Q: What are the two sequences?

A: The target, a bacterial CBS domain-containing protein, is: MRIAEVMTSDVAVVRPRDSVRHAAQRMDALNIGSLPVCDGKRLVGMITDRDITVRVTAAGLDPEGTEVSAAMSQDVRWCWADDDVEEVSELMGEAQVRRIPVINAEKRLVGVVSLGDLSTQHAPGTTETLEEVSTPSAPDRSGRGP

The starting minibinder is: MPPLTPAEEARLEALIAFFIANGYLTADGWINFAKIAAAEDEDPELQAIIDDFFYLQYYYRRARRRRR

Co-folded model of the target and the binder:
């Protein structure tokens, strides 16, 4: 089974020059902890609720006056749209990420996949390994920056 | 899809080392997409090199899957 078959293809994104406040409002409205950051069709990063907490709130910065590009995670774990679901599930568990961007061979963002997407798809005859991957208390680490 | 030739594998290894040295890729496989985008905007030769990395990386993963 391929990532393209289970991914969310109608992807909510933010732009590098959007305010951090806007990104946080999108996360709240969509009930998600991370968003891809795109400059046009190019993926340039991910911004997470942890990024906002640590790099904006803890730094005493104004979320309205801080751009997404200043706070976002620049080092990004990603997968290909035609990657195998089981391989990506393993990768996400090892990297401790809950959502990762999906790109095509031309490096364009075509979707996002979450552990929830993979867990729902892999439910028949549930194994103990699947339960470990789906631990609900795991923090969202979709990106990793300095 | 045929496996990478030895020359293509050597090229991919050199590109990985180049990516790590320039901060485009971490040792554990994370990509700095913003840095790649800036490099592509500044230098068309870097654009070609970066495209070559993604092409070979894509086909390397597919070739490994086919061995199974």
């Amino acid at each position: 089974m391929r990532i393209a078959e289970v991914m969310t293809s109608d992807v909510a994104v933010v732009r590098p020059r959007d305010s951090v406040r806007h990104a946080a409002q999108r996360m709240d409205a969509l009930n998600i902890g991370s968003l891809p950051v795109c400059d046009g069709k190019r993926l340039v990063g991910m911004i997470t609720d942890r990024d906002i907490t640590v790099r904006v709130t803890a730094a005493g910065l104004d979320p309205e006056g801080t751009e997404v590009s200043a706070a976002m995670s620049q080092d990004v774990r990603w997968c290909w749209a035609d990657d195998d679901v089981e391989e990506v599930s393993e990768l996400m568990g090892e990297a401790q990420v809950r959502r990762i961007p999906v790109i095509n061979a031309e490096k364009r963002l075509v979707g996002v996949v979450s552990l929830g997407d993979l867990s729902t798809q892999h439910a028949p005859g549930t194994t103990e390994t699947l339960e470990e991957v789906s631990t609900p208390s795991a923090p969202d680490r979709s990106g990793r920056g300095p | 899809m045929p496996p990478l030739t030895p020359a293509e594998e050597a090229r991919l290894e050199a590109l990985i080392a180049f990516f790590i040295a320039n901060g485009y890729l971490t040792a554990d496989g994370w990509i700095n997409f913003a840095k790649i985008a800036a490099a592509e905007d500044e230098d068309p030769e870097l654009q070609a090199i970066i495209d070559d990395f993604f092409y070979l990386q894509y086909y390397y993963r597919r070739a490994r899957r086919r061995r199974r």

Q: What is the site like?

A: It combines hydrophobic target residues, including Leu43, Val76, Trp78 and Trp80, with basic Arg42 and Lys107 and an acidic stretch from Asp82 to Glu90. All structures and binding effects here are computed, with outcomes judged by an interface score instead of an experiment. Changes are always in the binder, and the partners they touch belong to the target.

Q: How does Ile16→Val/Ala37→Asn/Pro44→Gly fare? Only Ala37 has a steady partner, Arg42.

A: It is predicted to be very damaging. No reliable pose emerges; the changes away from the interface may unsettle the binder's fold.

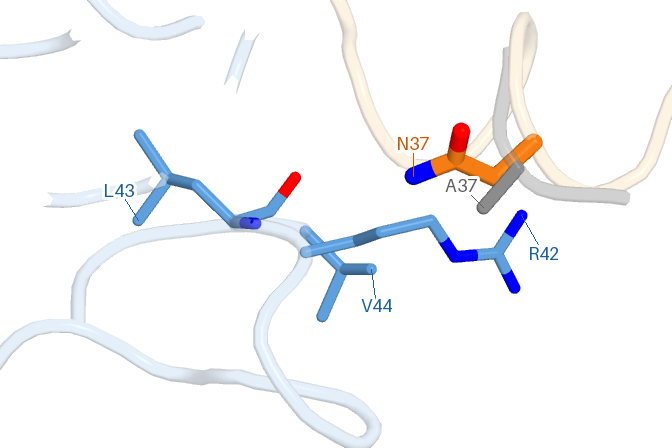
Ala37→Asn near target Arg42, Leu43 and Val44, with old side chains gray, new ones orange and target residues blue. Each close-up shows one of several predicted models, with close polar atoms joined by dashes; the text follows the consensus of the predictions, so the two can differ.

Q: In the third helix, Phe54 lies against Trp80 and Lys107, while Arg61 touches Trp80 and pairs with Asp83. What about Phe54→Val/Arg61→Val?

A: The mutant is far inferior by the score. Its placement is uncertain, and short valines probably cannot reach those partners.

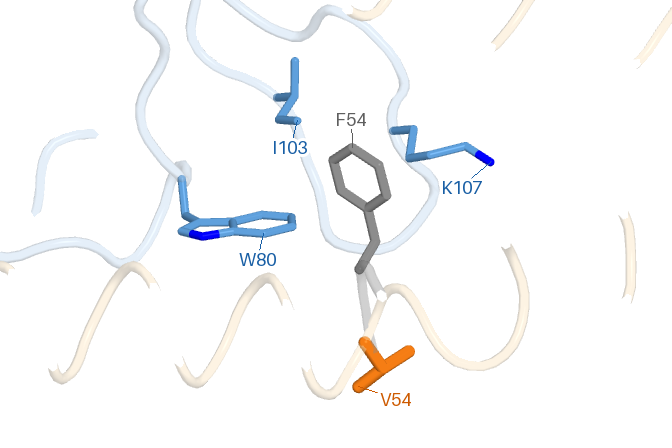
Phe54→Val overlaid on the earlier pose, with target Trp80, Ile103 and Lys107.

Q: And Tyr58→Ala/Arg62→Ser? Tyr58 contacts Trp80 and Ala105 and hydrogen-bonds to Asp82, Arg62's salt-bridge partner.

A: This is predicted to weaken binding. No dependable complex forms, perhaps because both links to Asp82 go at once.

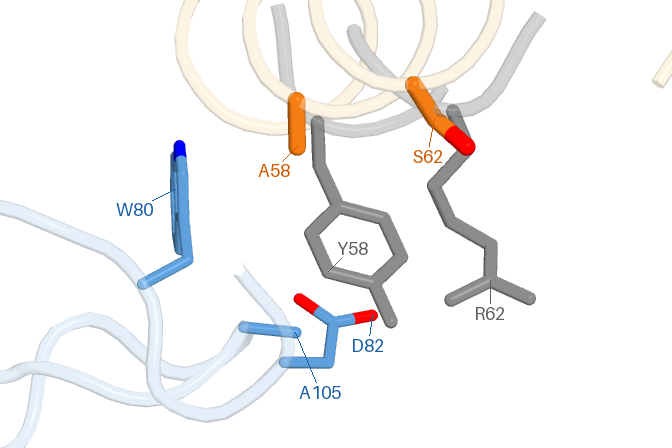
Tyr58→Ala/Arg62→Ser with target Trp80, Asp82 and Ala105.

Q: Gly29 makes a backbone hydrogen bond to Arg77, and Phe33 nestles among Leu43, Val44, Val76, Trp78 and Ile103. What does Gly29→Asp/Phe33→His do?

A: It is predicted to weaken binding greatly. The pose is unresolved, but the loop may need glycine's flexibility, and histidine is polar for that pocket.

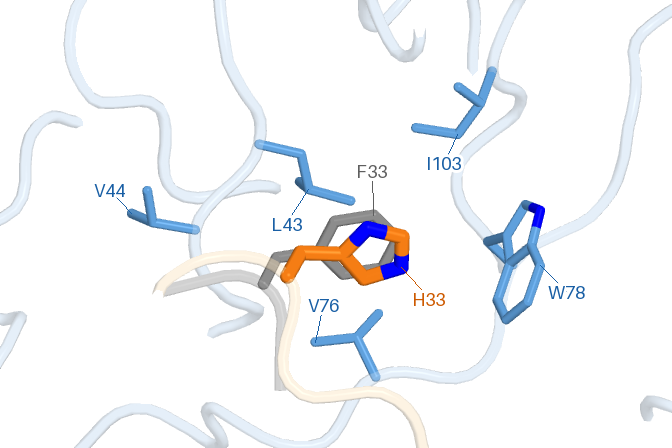
Phe33→His among target Leu43, Val44, Val76, Trp78 and Ile103.

Q: What about Phe33→Ile/Arg65→Lys? Besides that pocket, it affects Arg65, which bridges to Asp83 and Glu87 and bonds to Asp82's backbone, near like-charged Arg2.

A: By the score, it is inferior. Without a trustworthy pose, one can only suspect that branched isoleucine replaces a flat ring poorly.

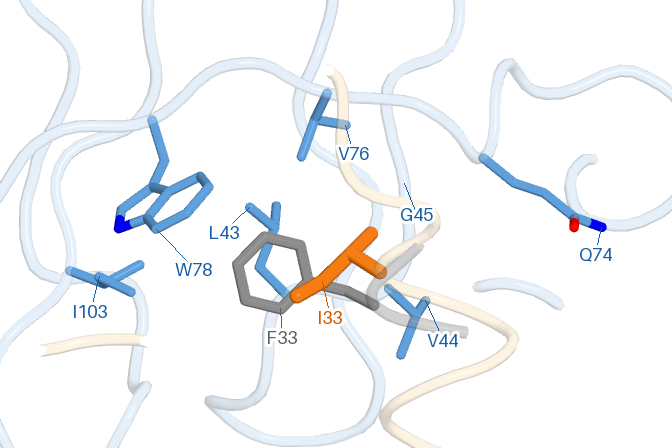
Phe33→Ile with target Leu43, Val76, Trp78 and Ile103.

Q: Glu40 forms salt bridges with Arg42 and Lys107. How does Glu40→Ala/Arg61→Gly do, with Arg61's Trp80 and Asp83 contacts also involved?

A: The pair is predicted to be severely damaging. Docking is uncertain; lost charge pairs and glycine's loosening of the helix could both contribute.

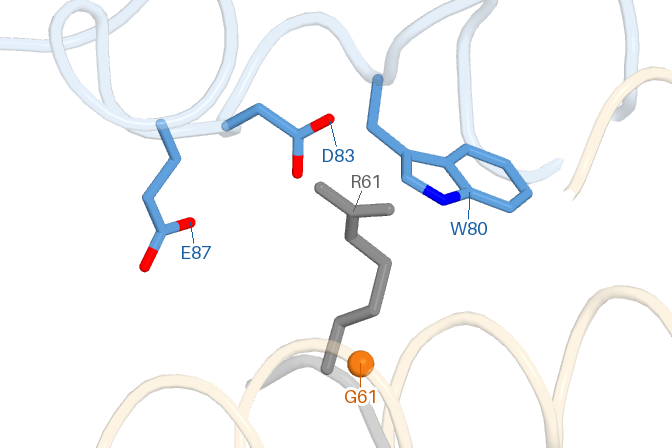
Arg61→Gly overlaid on the earlier pose, with target Trp80, Asp83 and Glu87.

Q: Loop residue Ile31 rests on Trp78 and bonds backbone to backbone with Val76; Arg62 pairs with Asp82. What comes of Ile31→Thr/Arg62→Gln?

A: It is predicted to strengthen binding and becomes the working design. Thr31 keeps the backbone bond and hydrogen-bonds to Trp78, while Gln62 only grazes Asp82. The binder's Gln57 also gains a hydrogen bond to Trp80. These bonds plausibly outweigh the lost salt bridge.

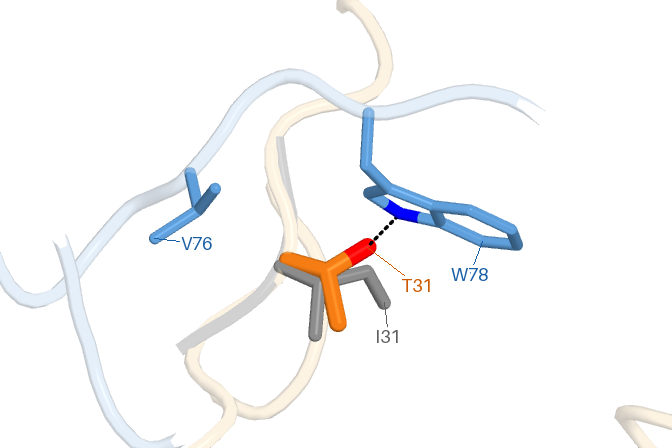
Ile31→Thr with target Val76 and Trp78.

Q: And Ile36→Val/Ala37→Asn/Arg65→Ala? Ile36 has no steady partner, Ala37 touches Arg42, and Arg65 now merely brushes Arg2 and the acidic loop.

A: This mutant is superior by the score and is carried forward. Asn37 stays on Arg42 and bonds to Leu43's backbone, and the binder's Gln62 bonds to Asp83, although its Glu40 loses Arg42. Arg65 probably had little left to give. Asn37 was also in the first mutant, suggesting that its companions caused the trouble there.

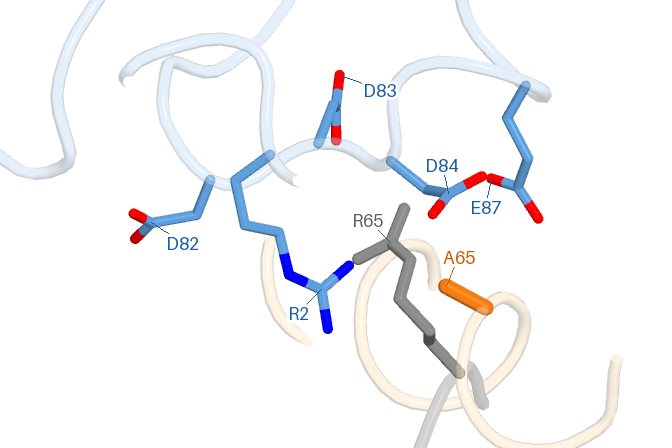
Arg65→Ala with target Arg2, Asp82, Asp83, Asp84 and Glu87.

Q: Phe54 now touches Trp78, Trp80 and Lys107, and Arg61 pairs with Asp83. What about Phe54→Tyr/Arg61→Phe?

A: It is predicted to be damaging. Tyr54 keeps the same partners, but Phe61 hardly reaches Asp83, so the missing salt bridge is a likely cause.

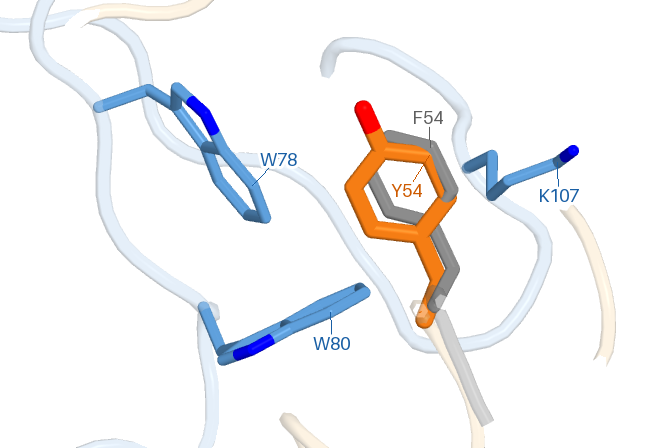
Phe54→Tyr with target Trp78, Trp80 and Lys107.

Q: How does Asn37→Phe/Glu42→Asn fare? Asn37 contacts Arg42 and Leu43's backbone, while the binder's Glu42 has no steady partner.

A: The combination is predicted to be advantageous and becomes the working design. Phe37 lies against both Arg42 and Lys107, whose long, positively charged side chains can suit an aromatic ring. That may explain the gain, though Asn42, still without a partner, could help indirectly.

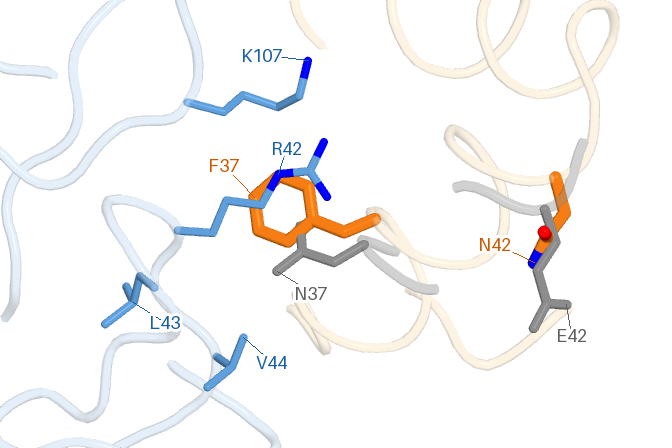
Asn37→Phe/Glu42→Asn with target Arg42, Leu43, Val44 and Lys107.

Q: With Phe33 on Leu43 and Trp78, and Phe37 on Arg42 and Lys107, what does Phe33→His/Phe37→Tyr do?

A: The score rates it far inferior. Both rings keep their partners and add hydrogen bonds, His33 to Trp78 and Tyr37 to Lys107's backbone. The contacts do not explain the drop, but burying polar groups may cost more than the bonds repay.

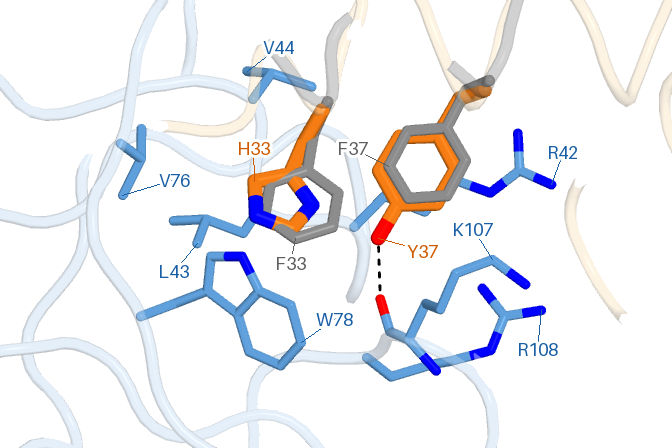
Phe33→His/Phe37→Tyr with target Arg42, Leu43, Val76, Trp78 and Lys107.

Q: And Phe37→Asn/Glu40→Asp? Both old residues meet Lys107, Glu40 through a salt bridge, and Phe37 also covers Arg42.

A: Weaker binding is predicted. Asn37 regains its bond to Leu43 but leaves Lys107, which the shorter Asp40 scarcely reaches. Loosening both holds on that lysine is the likely cost.

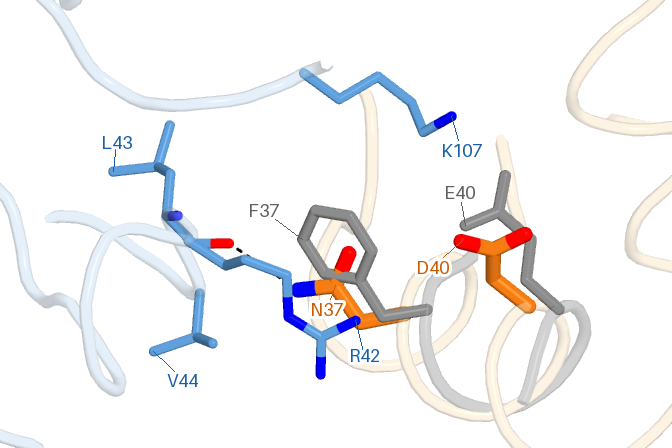
Phe37→Asn/Glu40→Asp with target Arg42, Leu43, Val44 and Lys107.

Q: Asp41 pairs with Arg42, Gln62 bonds to Arg2 and Asp83, and Arg68 bridges to Glu86, Glu87 and Glu90. What about Asp41→Asn/Gln62→Glu/Arg68→Leu?

A: Together they are predicted to be highly damaging. No convincing pose remains, plausibly because salt bridges vanish while Glu62 brings negative charge to an acidic patch.

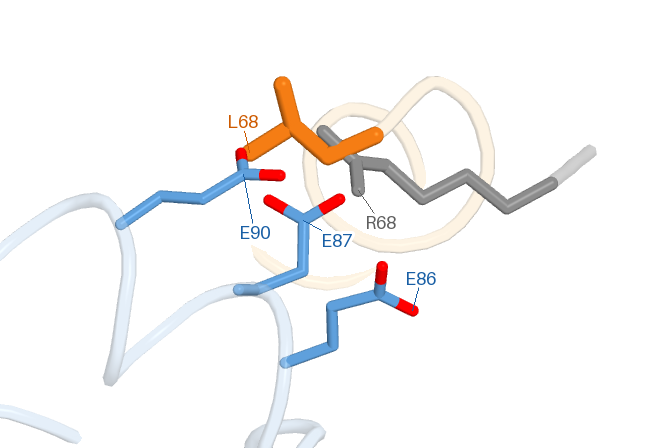
Arg68→Leu overlaid on the earlier pose, with target Glu86, Glu87 and Glu90.

Q: Neither Met1 nor Leu12 steadily touches the target. What follows from Met1→Ser/Leu12→Phe?

A: This is predicted to strengthen binding, and it becomes the working design. Neither new residue gains a partner. The binder's Arg64 picks up a salt bridge to Glu90 as its Arg68 loses one to Glu86, so the contacts offer no clear explanation.

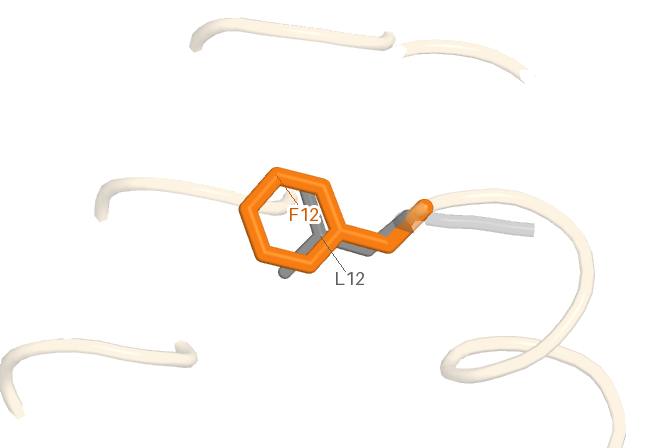
Leu12→Phe, with no target residue near enough to show.

Q: How about Phe33→Met/Phe54→Trp? Phe33 contacts Leu43, Trp78 and Ile103, and Phe54 contacts Trp78, Trp80 and Lys107.

A: It is much inferior by the score. Met33 trades Ile103 for Val76, and Trp54 keeps the old partners. The binder's Asn32 loses Gln74 and its Glu40 loses Lys107, suggesting that the new shapes disturb neighboring contacts.

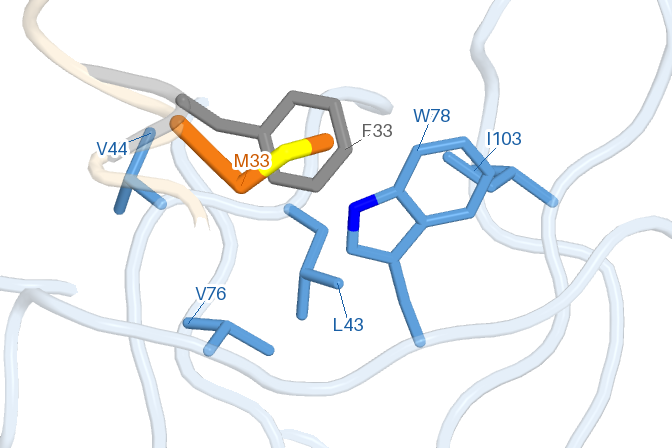
Phe33→Met among target Leu43, Val44, Val76, Trp78 and Ile103.

Q: Asp41 and Arg61 form salt bridges with Arg42 and Asp83, respectively. What does Asp41→Gly/Arg61→Gln do?

A: It is predicted to weaken binding. Gly41 has no steady partner, and Gln61 only skims Asp83 and Glu87. The binder's Glu40 regains Arg42, apparently too little compensation.

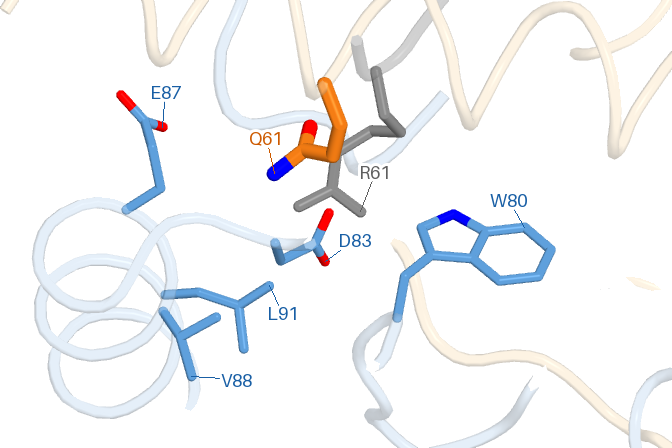
Arg61→Gln with target Trp80, Asp83, Glu87, Val88 and Leu91.

Q: Which design is best overall?

A: The working design, carrying Met1→Ser/Leu12→Phe/Ile31→Thr/Ile36→Val/Ala37→Phe/Glu42→Asn/Arg62→Gln/Arg65→Ala, is far superior to the start by the score and has a confidently predicted interface.

Its sequence is: SPPLTPAEEARFEALIAFFIANGYLTADGWTNFAKVFAAEDNDPELQAIIDDFFYLQYYYRQARARRR

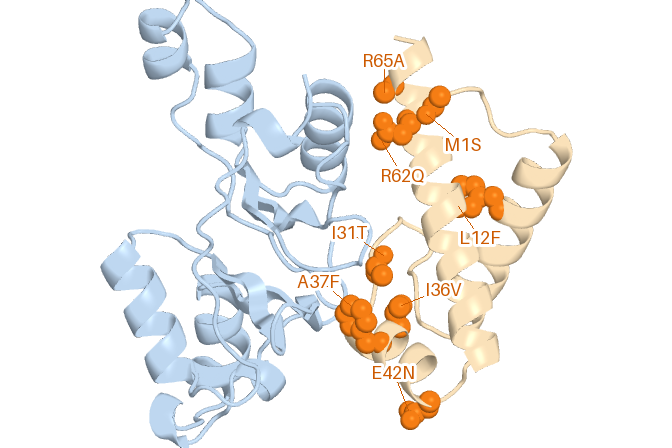
The final complex, with the target pale blue, the binder pale orange and changed side chains as orange spheres.

Q: What does this target want from a binder?

A: The predictions favor phenylalanine at three binder positions: 33 in the Leu43, Trp78 and Ile103 pocket, 37 against Arg42 and Lys107, and 54 against Trp78 and Trp80. Binder Tyr58 adds a ring on Trp80 and a bond to Asp82. In the binder's loop, Gly29 and Thr31 supply hydrogen bonds, flanking Trp30, which spreads over the target but is never varied.

They also favor matched charges, with binder Glu40 and Asp41 facing Lys107 and Arg42, and binder Arg61, Arg64 and Arg68 facing Asp83, Glu87 and Glu90. Binder positions 62 and 65 can do without arginine.

Because every mutant combines changes, individual roles remain inferences. Still, the predictions argue against replacing those phenylalanines, even with other rings, shortening or neutralizing the side chains at 40, 41 and 61, and placing negative charge beside the target's acidic patch.